# Side-chain requirements for a nanobody against phosphoglycerate mutase

The surface covered by this nanobody comprises a polar, arginine-rich pocket, a neighbouring helix and a hydrophobic patch. It belongs to the 2,3-bisphosphoglycerate-dependent phosphoglycerate mutase of Xylella fastidiosa.

Target sequence: MTRKLVLLRHGQSQWNSMNRFTGWVDIGLTEQGHQEATMAGHLMKEEGLEFDVAHTSLLKRAIHTLQDALKALDQDWLPIYKSWRLNERHYGALQGLDKIDTAAKHGEEQVNIWRRSYDIQPPPIDLDDPSHPMRDRRYAALDRKVLPVTESLKNTLERVLPYWNDAIAPQLNDNKTVLISAHGNSLRALYKYLNQESDEKILNVNIPTGIPLLFELSDTLQVVSYRYLGDPDAAQRASEMVANQGKAK

Starting nanobody: EVQLVESGGGLVQPGGSLTLSCAASGFTVSTYDMAWYRQAPGKKRELVAGILLLGVTFYADSVKGRFTISRDNAKNSVYLQMNSLRAEDTAVYYCAAQLQSPDDDGYSEKYWGQGTLVTVSS

Predicted starting complex, target first:
């Protein structure tokens, strides 16, 4: 009997709709984002999924996506665990900048390097920056040394994996069906780990917002299969087309 | 280069219907999130309807049940069927294409058409 894990990327946020780097800034969902989250719940319900536990980040867009999805599933009563380790990639000084301002300040090529490189960090925020996580009470119990001022995708993966090993994997080994509501980069970290994707290939993986990704895992937590809910062939084609569009441009 | 061309706008009586078309070139509509927005005079541009990469559709509350978005991959086009039109639907309607980014921080590219005017008046 396979272990079941579902990855759910949060719905559209207010700053997604404005083309702004968000990262650790706690921006909420748009109306579209809520509808995407509710639809994700309906897709999971149609699949007959019954979860034992859910995990999410400390950022409201992921938390609210989970809430909307669980409401649609009629599974609001589940234990829910929240961890900073599932937070989105921290974009350093780029957070809050729109595409035009960022390209004007740094050049389009430099912005593409920061967005599309595995191990290159955006410019860090200053220690005096009001947005520094050390000033946010939600992170007050964390050692200041773990609080990011910028992250590459590699850095994000490195802080996500301990939570997988310590909190999520033991639940899967205990035959629990697990739902994770998180973010583009933090979910790609888990995807990379589970599928043993190379550093180069992960740059081209896209996990669409609001479309649940169901993994079936062996009793050693190796991937037996995975598919997007809804139209699996369309989801696979959409994910692959992001890679091809990057080449055309 | 990416181009979006809207058509189908015009003058229609309340309760009437129109179909808007958006013909795309320079990309394949099935690889982008496609949407219709509208802007009435003196108001901000607002989302009307969208069709995501996987065919999932969404609608603003003000148009649910009256408007239908669809996609024709063979014609590389997106459509907005507008039924039971009201005076408050009067606006310039814009087709938009948004490439969804693999990261969490928005779309890599967003493109707009020039717009097509819809006037609902007796």
């Amino acid at each position: 009997m396979t272990r079941k894990l579902v990855l759910l990327r949060h719905g559209q946020s207010q700053w997604n709709s404005m083309n702004r780097f968000t990262g650790w800034v706690d921006i909420g969902l748009t109306e579209q984002g809520h509808q995407e989250a509710t639809m994700a719940g309906h897709l999971m319900k149609e699949e007959g999924l019954e979860f034992d536990v859910a995990h999410t980040s400390l950022l409201k867009r992921a938390i609210h996506t989970l809430q909307d999805a669980l409401k649609a599933l009629d599974q609001d009563w589940l234990p829910i665990y929240k961890s900073w380790r599932l937070n989105e990639r921290h974009y350093g000084a780029l957070q809050g900048l729109d595409k035009i301002d960022t390209a004007a300040k740094h050049g389009e090529e430099q912005v593409n390097i920061w967005r599309r490189s595995y191990d290159i960090q955006p410019p860090p925020i200053d220690l005096d920056d009001p947005s520094h996580p050390m000033r946010d009470r939600r992170y007050a119990a964390l050692d200041r040394k773990v609080l990011p001022v910028t992250e590459s995708l590699k850095n994000t993966l490195e802080r996500v994996l301990p939570y997988w090993n310590d909190a999520i994997a033991p639940q899967l080994n205990d035959n629990k069906t697990v739902l994770i509501s998180a973010h583009g980069n933090s979910l790609r970290a888990l995807y990379k780990y589970l599928n043993q994707e190379s550093d180069e290939k992960i740059l081209n993986v896209n996990i669409p917002t609001g479309i649940p990704l169901l993994f079936e895992l062996s009793d050693t937590l190796q991937v037996v299969s995975y598919r997007y809910l809804g139209d699996p062939d369309a989801a696979q084609r959409a994910s692959e087309m992001v890679a091809n569009q990057g080449k055309a441009k | 280069e990416v181009q979006l061309v809207e058509s189908g706008g015009g003058l229609v009586q309340p309760g009437g219907s129109l179909t808007l078309s958006c013909a795309a070139s320079g990309f394949t509509v099935s690889t982008y999130d496609m949407a219709w927005y509208r802007q009435a005079p003196g108001k901000k541009r607002e989302l009307v309807a969208g069709i995501l990469l996987l065919g999932v559709t969404f609608y603003a509350d003000s148009v649910k049940g009256r408007f239908t978005i669809s996609r024709d991959n063979a014609k590389n086009s997106v459509y907005l069927q507008m039924n039971s039109l009201r005076a408050e639907d009067t606006a310039v309607y814009y087709c938009a294409a948004q490439l969804q980014s693999p990261d969490d921080d928005g779309y890599s590219e967003k493109y707009w058409g020039q717009g097509t005017l819809v006037t609902v008046s007796s």

Numbering runs sequentially along each chain and follows no antibody scheme. Initially, the binder's CDR3 reaches target pocket residues R9, H10, R61 and R115, while CDR2 covers target P208, I211, Q32 and Q35. All structures and binding outcomes here are computational predictions, not measurements. Each design applies swaps to the template, meaning the best sequence so far.

## 1. P102M

P102 in CDR3 rests against target N206, and its backbone hydrogen-bonds to R188. Methionine is predicted to be harmless but brings no advantage, so the template stands. M102 touches target N204, N206 and V242, which may offset the lost R188 bond.

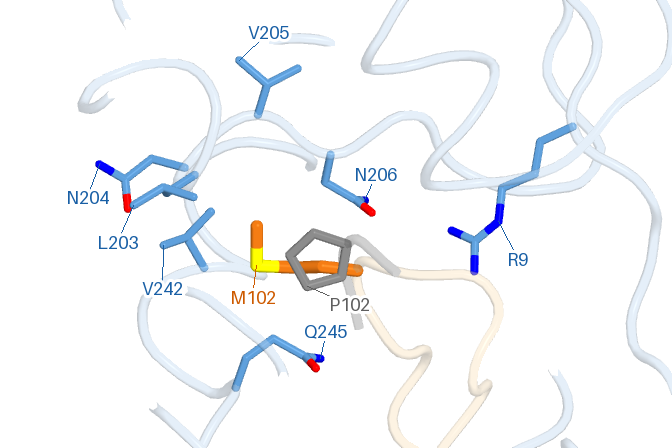
P102M near target N204, N206 and V242, with the old side chain gray, the new one orange and target residues blue. Dashes in these pictures mark polar contacts in a single prediction; the text counts only contacts that most of the models share.

## 2. L52D

L52 in CDR2 only grazes target E36. With aspartate, predicted affinity is essentially unchanged, and the template keeps leucine. D52 finds no stable partner, suggesting that this position contributes little, although binder Y107 gains a hydrogen bond to target Q12.

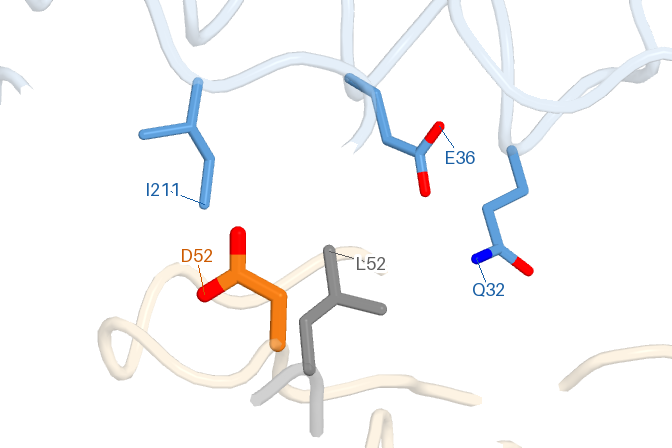
L52D beside target Q32, E36 and I211.

## 3. L54F, V56I and S108G

In CDR2, L54 contacts target P208, I211 and A234, and V56 contacts I211; S108 in CDR3 has no steady partner. The modelled interface improves, and this design becomes the template. F54 adds target D231 and R237, I56 adds M39, and G108 brushes N19. Binder Q98, L99 and G106 also gain contacts. Larger hydrophobic groups plausibly fill the patch better, but this comparison cannot apportion credit.

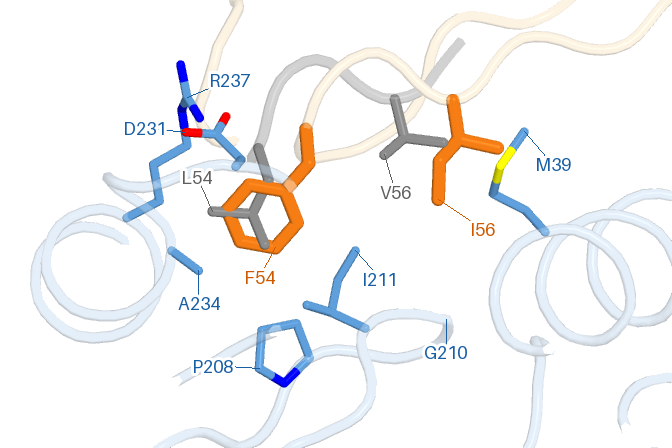
L54F and V56I with target M39, P208, I211, D231 and R237.

## 4. L99I

L99 in CDR3 lies against target Q245. Predicted affinity is higher with isoleucine, which joins the template. I99 contacts target M241 instead, possibly a more suitable neighbour for a hydrocarbon side chain than polar glutamine.

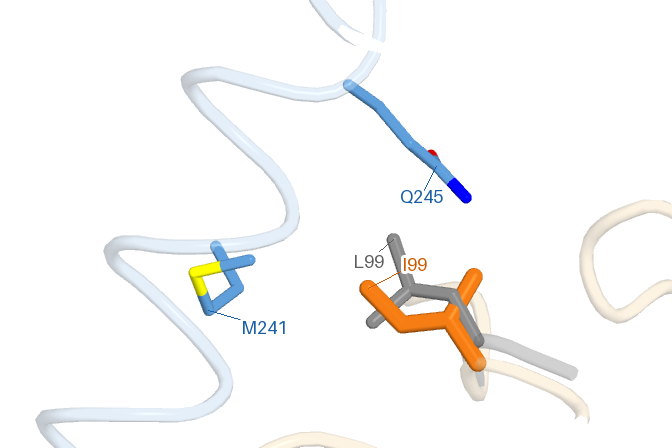
L99I with target M241 and Q245.

## 5. F54I, F58Y and G108Q

F54 now spans target I211, Y228, G230, D231 and A234, while F58 in CDR2 meets Q32 and Q35, and G108 skims N19. The combination is a predicted loss and is dropped. The binder shifts, leaving I54 on target M39 and I211, Y58 on Q32, and Q108 on Q245. Reduced coverage at position 54 may contribute, though no swap is isolated.

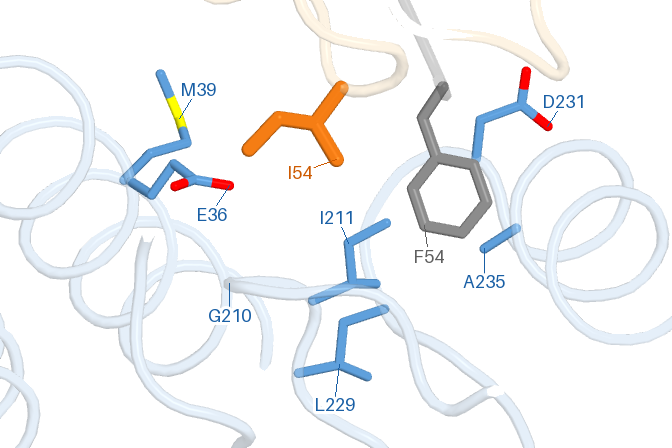
F54I among target M39, I211, L229 and D231.

## 6. T31W, Q98H and Y107H

T31 in CDR1 scarcely reaches target M241. In CDR3, Q98 hydrogen-bonds to target Q12 and the backbone of N16 and S17, while Y107 lies against Q12, N16 and T209, bonding to the last. The modelled interface deteriorates sharply, and the template is retained. The binder can no longer be placed reliably. The histidines may fail to reproduce those bonds, or tryptophan may be too bulky.

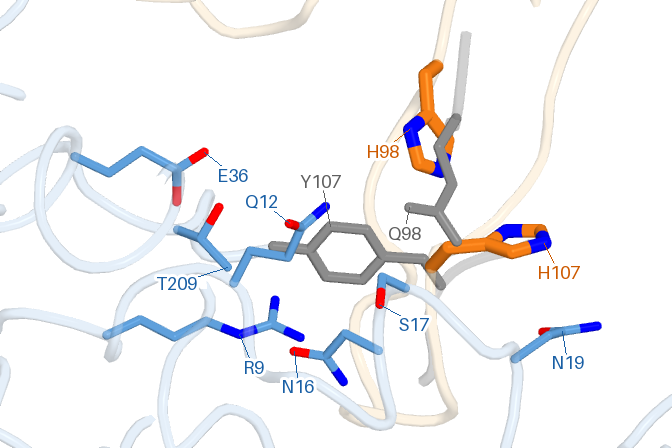
Q98H and Y107H near target Q12, N16, S17 and T209.

## 7. K110D

K110 in CDR3 donates a hydrogen bond to target S17. Reversing its charge is expected to reduce affinity greatly, so lysine stays. No dependable binding geometry emerges. Aspartate is shorter and cannot donate that bond, although one contact hardly explains so large an effect.

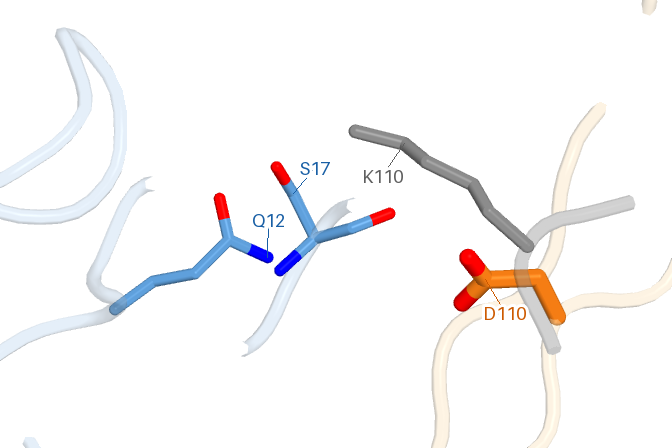
K110D with target Q12 and S17.

## 8. G108S

This swap restores the original serine where G108 lightly touches target N19. Predicted affinity is much lower, and glycine remains. S108 gains a backbone hydrogen bond to target N19, but binder Q98 loses its bond to target S17, and binder Y107 leaves target Q12 and N16. Glycine probably permits a loop shape that seats those residues.

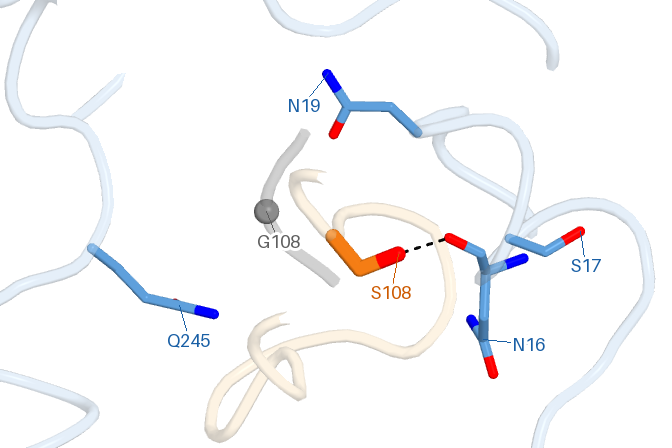
G108S near target N16, S17 and N19.

## 9. T57W, S101Y and D104N

T57 in CDR2 grazes target M39. In CDR3, S101 hydrogen-bonds to target R9 and R115, and D104 to R9, H10 and E88, partly through the binder's backbone. A large predicted loss follows, and none of the swaps is kept. With no trustworthy placement, the cause is uncertain; tyrosine may crowd a space suited to serine, and asparagine removes a charge from a basic pocket.

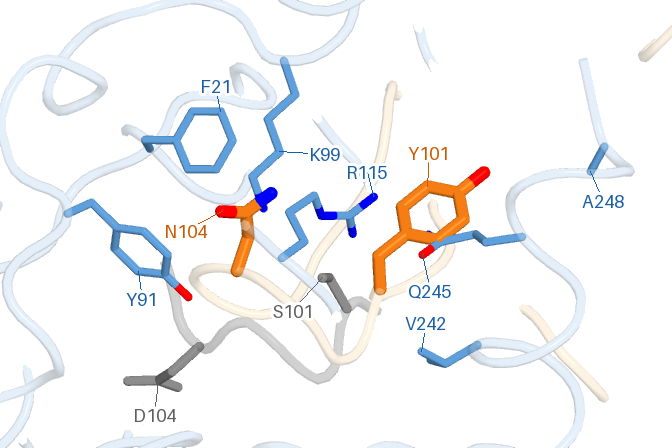
S101Y and D104N, overlaid on the template's pose, with target F21, Y91, K99 and R115.

## 10. D104Y

Here D104, the partner of target R9, H10 and E88, changes alone. Tyrosine is predicted to be very harmful and is rejected. The binder finds no convincing orientation. Although aspartate sits near the like-charged target E88, its small size and negative charge apparently suit the pocket better than a neutral ring.

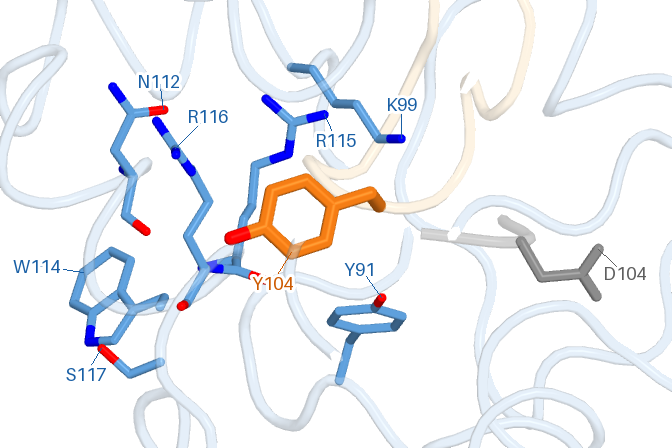
D104Y, overlaid on the template's pose, near target Y91, K99, W114 and R115.

## 11. D105I

D105 in CDR3 forms a salt bridge with target R61, hydrogen-bonds to N16, T22 and G23, and touches F21, E88 and Y91. The modelled interface deteriorates greatly, so aspartate stays. I105 contacts target F21, Y91 and R115 and makes a backbone bond to R20, while binder Y107 and K110 lose hydrogen bonds. Hydrophobic packing seems unable to replace the charged network.

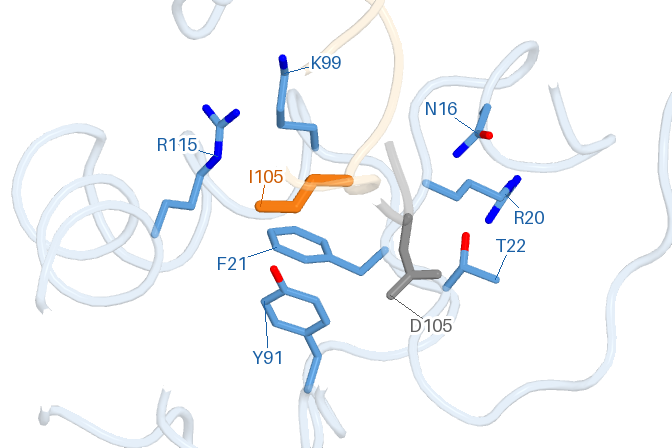
D105I among target R20, F21, T22, Y91 and R115.

## 12. F54L

F54, which extends from target I211 across Y228, G230, D231 and A234, reverts to leucine. Predicted affinity is lower, and the template keeps phenylalanine. L54 retains only target I211. The ring's broader reach probably matters, consistent with the reduced coverage by isoleucine in design 5.

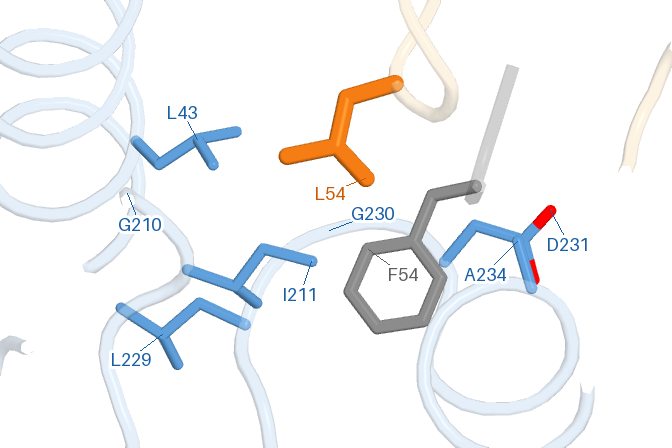
F54L with target I211, G230, D231 and A234.

## 13. Q100F

Q100 in CDR3 hydrogen-bonds to both the backbone and side chain of target T209. Phenylalanine is expected to reduce affinity substantially and is not adopted. F100 makes only a backbone bond to target N206, and binder Q98 and Y107 also lose hydrogen bonds. The glutamine amide likely helps position the surrounding loop.

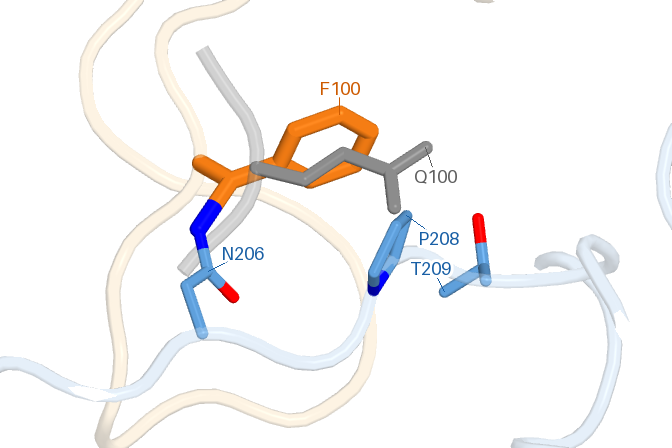
Q100F, with the template overlaid on the new pose, beside target N206, P208 and T209.

## 14. F58Y

F58 lies along the target helix at Q32 and Q35. Adding a hydroxyl yields a predicted gain, and Y58 enters the template. It keeps both contacts, adds target E36 and hydrogen-bonds to Q32, as does binder framework residue Y37. Tyrosine appears to suit this polar surface. In design 5 it lacked that bond, suggesting that the accompanying swaps masked its benefit.

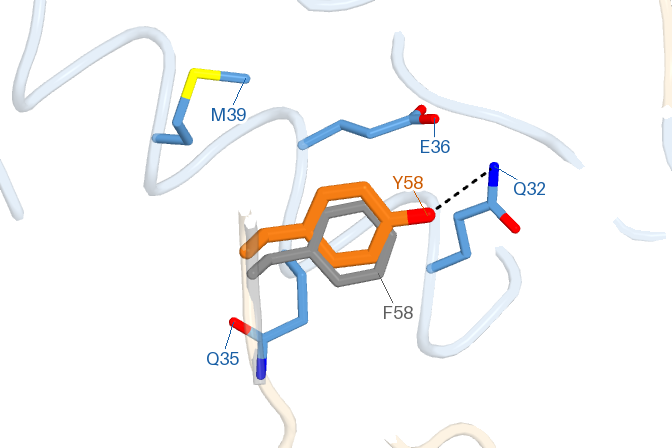
F58Y against target Q32, Q35, E36 and M39.

## 15. L52Q, P102A and G108N

Binder L52 and G108 make glancing contact with target E36 and N19, respectively, while P102 touches target R116 and N206 and bonds to R188. Predicted affinity is far lower, leaving the template unchanged. Q52 remains peripheral, A102 contacts target N206 and V242 without the R188 bond, and N108 bonds to target N19 and K99. Given design 8, losing glycine is a plausible cause, though the other swaps may contribute.

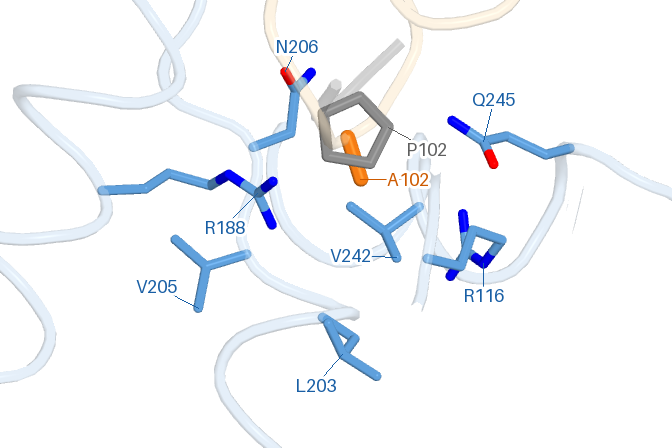
P102A near target R116, R188, N206 and V242.

## 16. K110D

K110 still hydrogen-bonds to target S17 when this swap is repeated on the template containing Y58. The result is again a large predicted loss, and lysine is kept. Once more the binder has no reliable placement, suggesting that better helix contacts cannot compensate for a short acidic residue here.

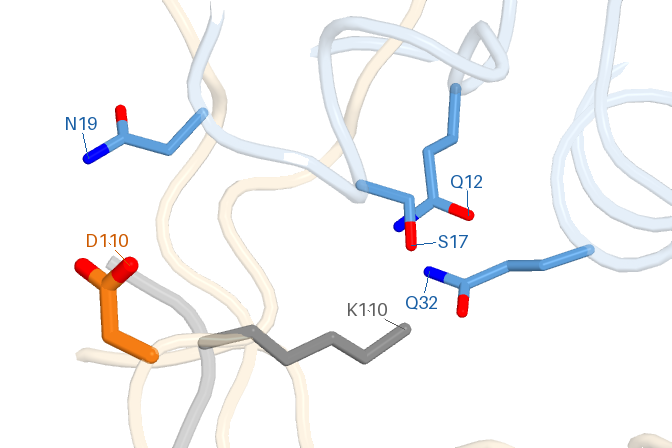
K110D, overlaid on the template's pose, with target Q12, S17, N19 and Q32.

## What the target wants from a binder

Design 14 is the best overall. It carries L54F, V56I, F58Y, L99I and S108G, and its confidently modelled interface improves greatly on the starting one.

Final nanobody: EVQLVESGGGLVQPGGSLTLSCAASGFTVSTYDMAWYRQAPGKKRELVAGILLFGITYYADSVKGRFTISRDNAKNSVYLQMNSLRAEDTAVYYCAAQIQSPDDDGYGEKYWGQGTLVTVSS

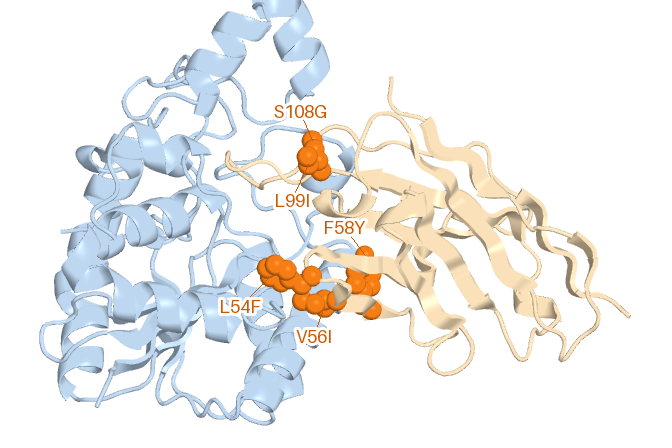
The final complex, with the target pale blue, the binder pale orange and side chains that differ from the start as orange spheres.

In the pocket, the predictions favor a compact, acidic CDR3 tip: binder D103, D104 and D105 form salt bridges with target R115, K99 and R61, respectively. Around it they favor hydrogen-bonding side chains, with binder Q100 and Y107 engaging target T209, binder Q98 and K110 engaging target Q12 and S17, and binder S101 engaging target R115. Glycine is preferred at binder position 108, and isoleucine over leucine at 99.

In CDR2, they favor an aromatic F54 beside a hydrophobic I56 over target I211, although the swap at 56 is never tested alone. Binder Y58 supplies both a ring and a hydrogen bond at target Q32.

Binder positions 52 and 102 each tolerate the one swap tested singly. The changes to avoid, according to the predictions, are large or hydrophobic replacements at 100, 104 and 105, aspartate at 110, a smaller aliphatic residue at 54, and an added side chain at 108.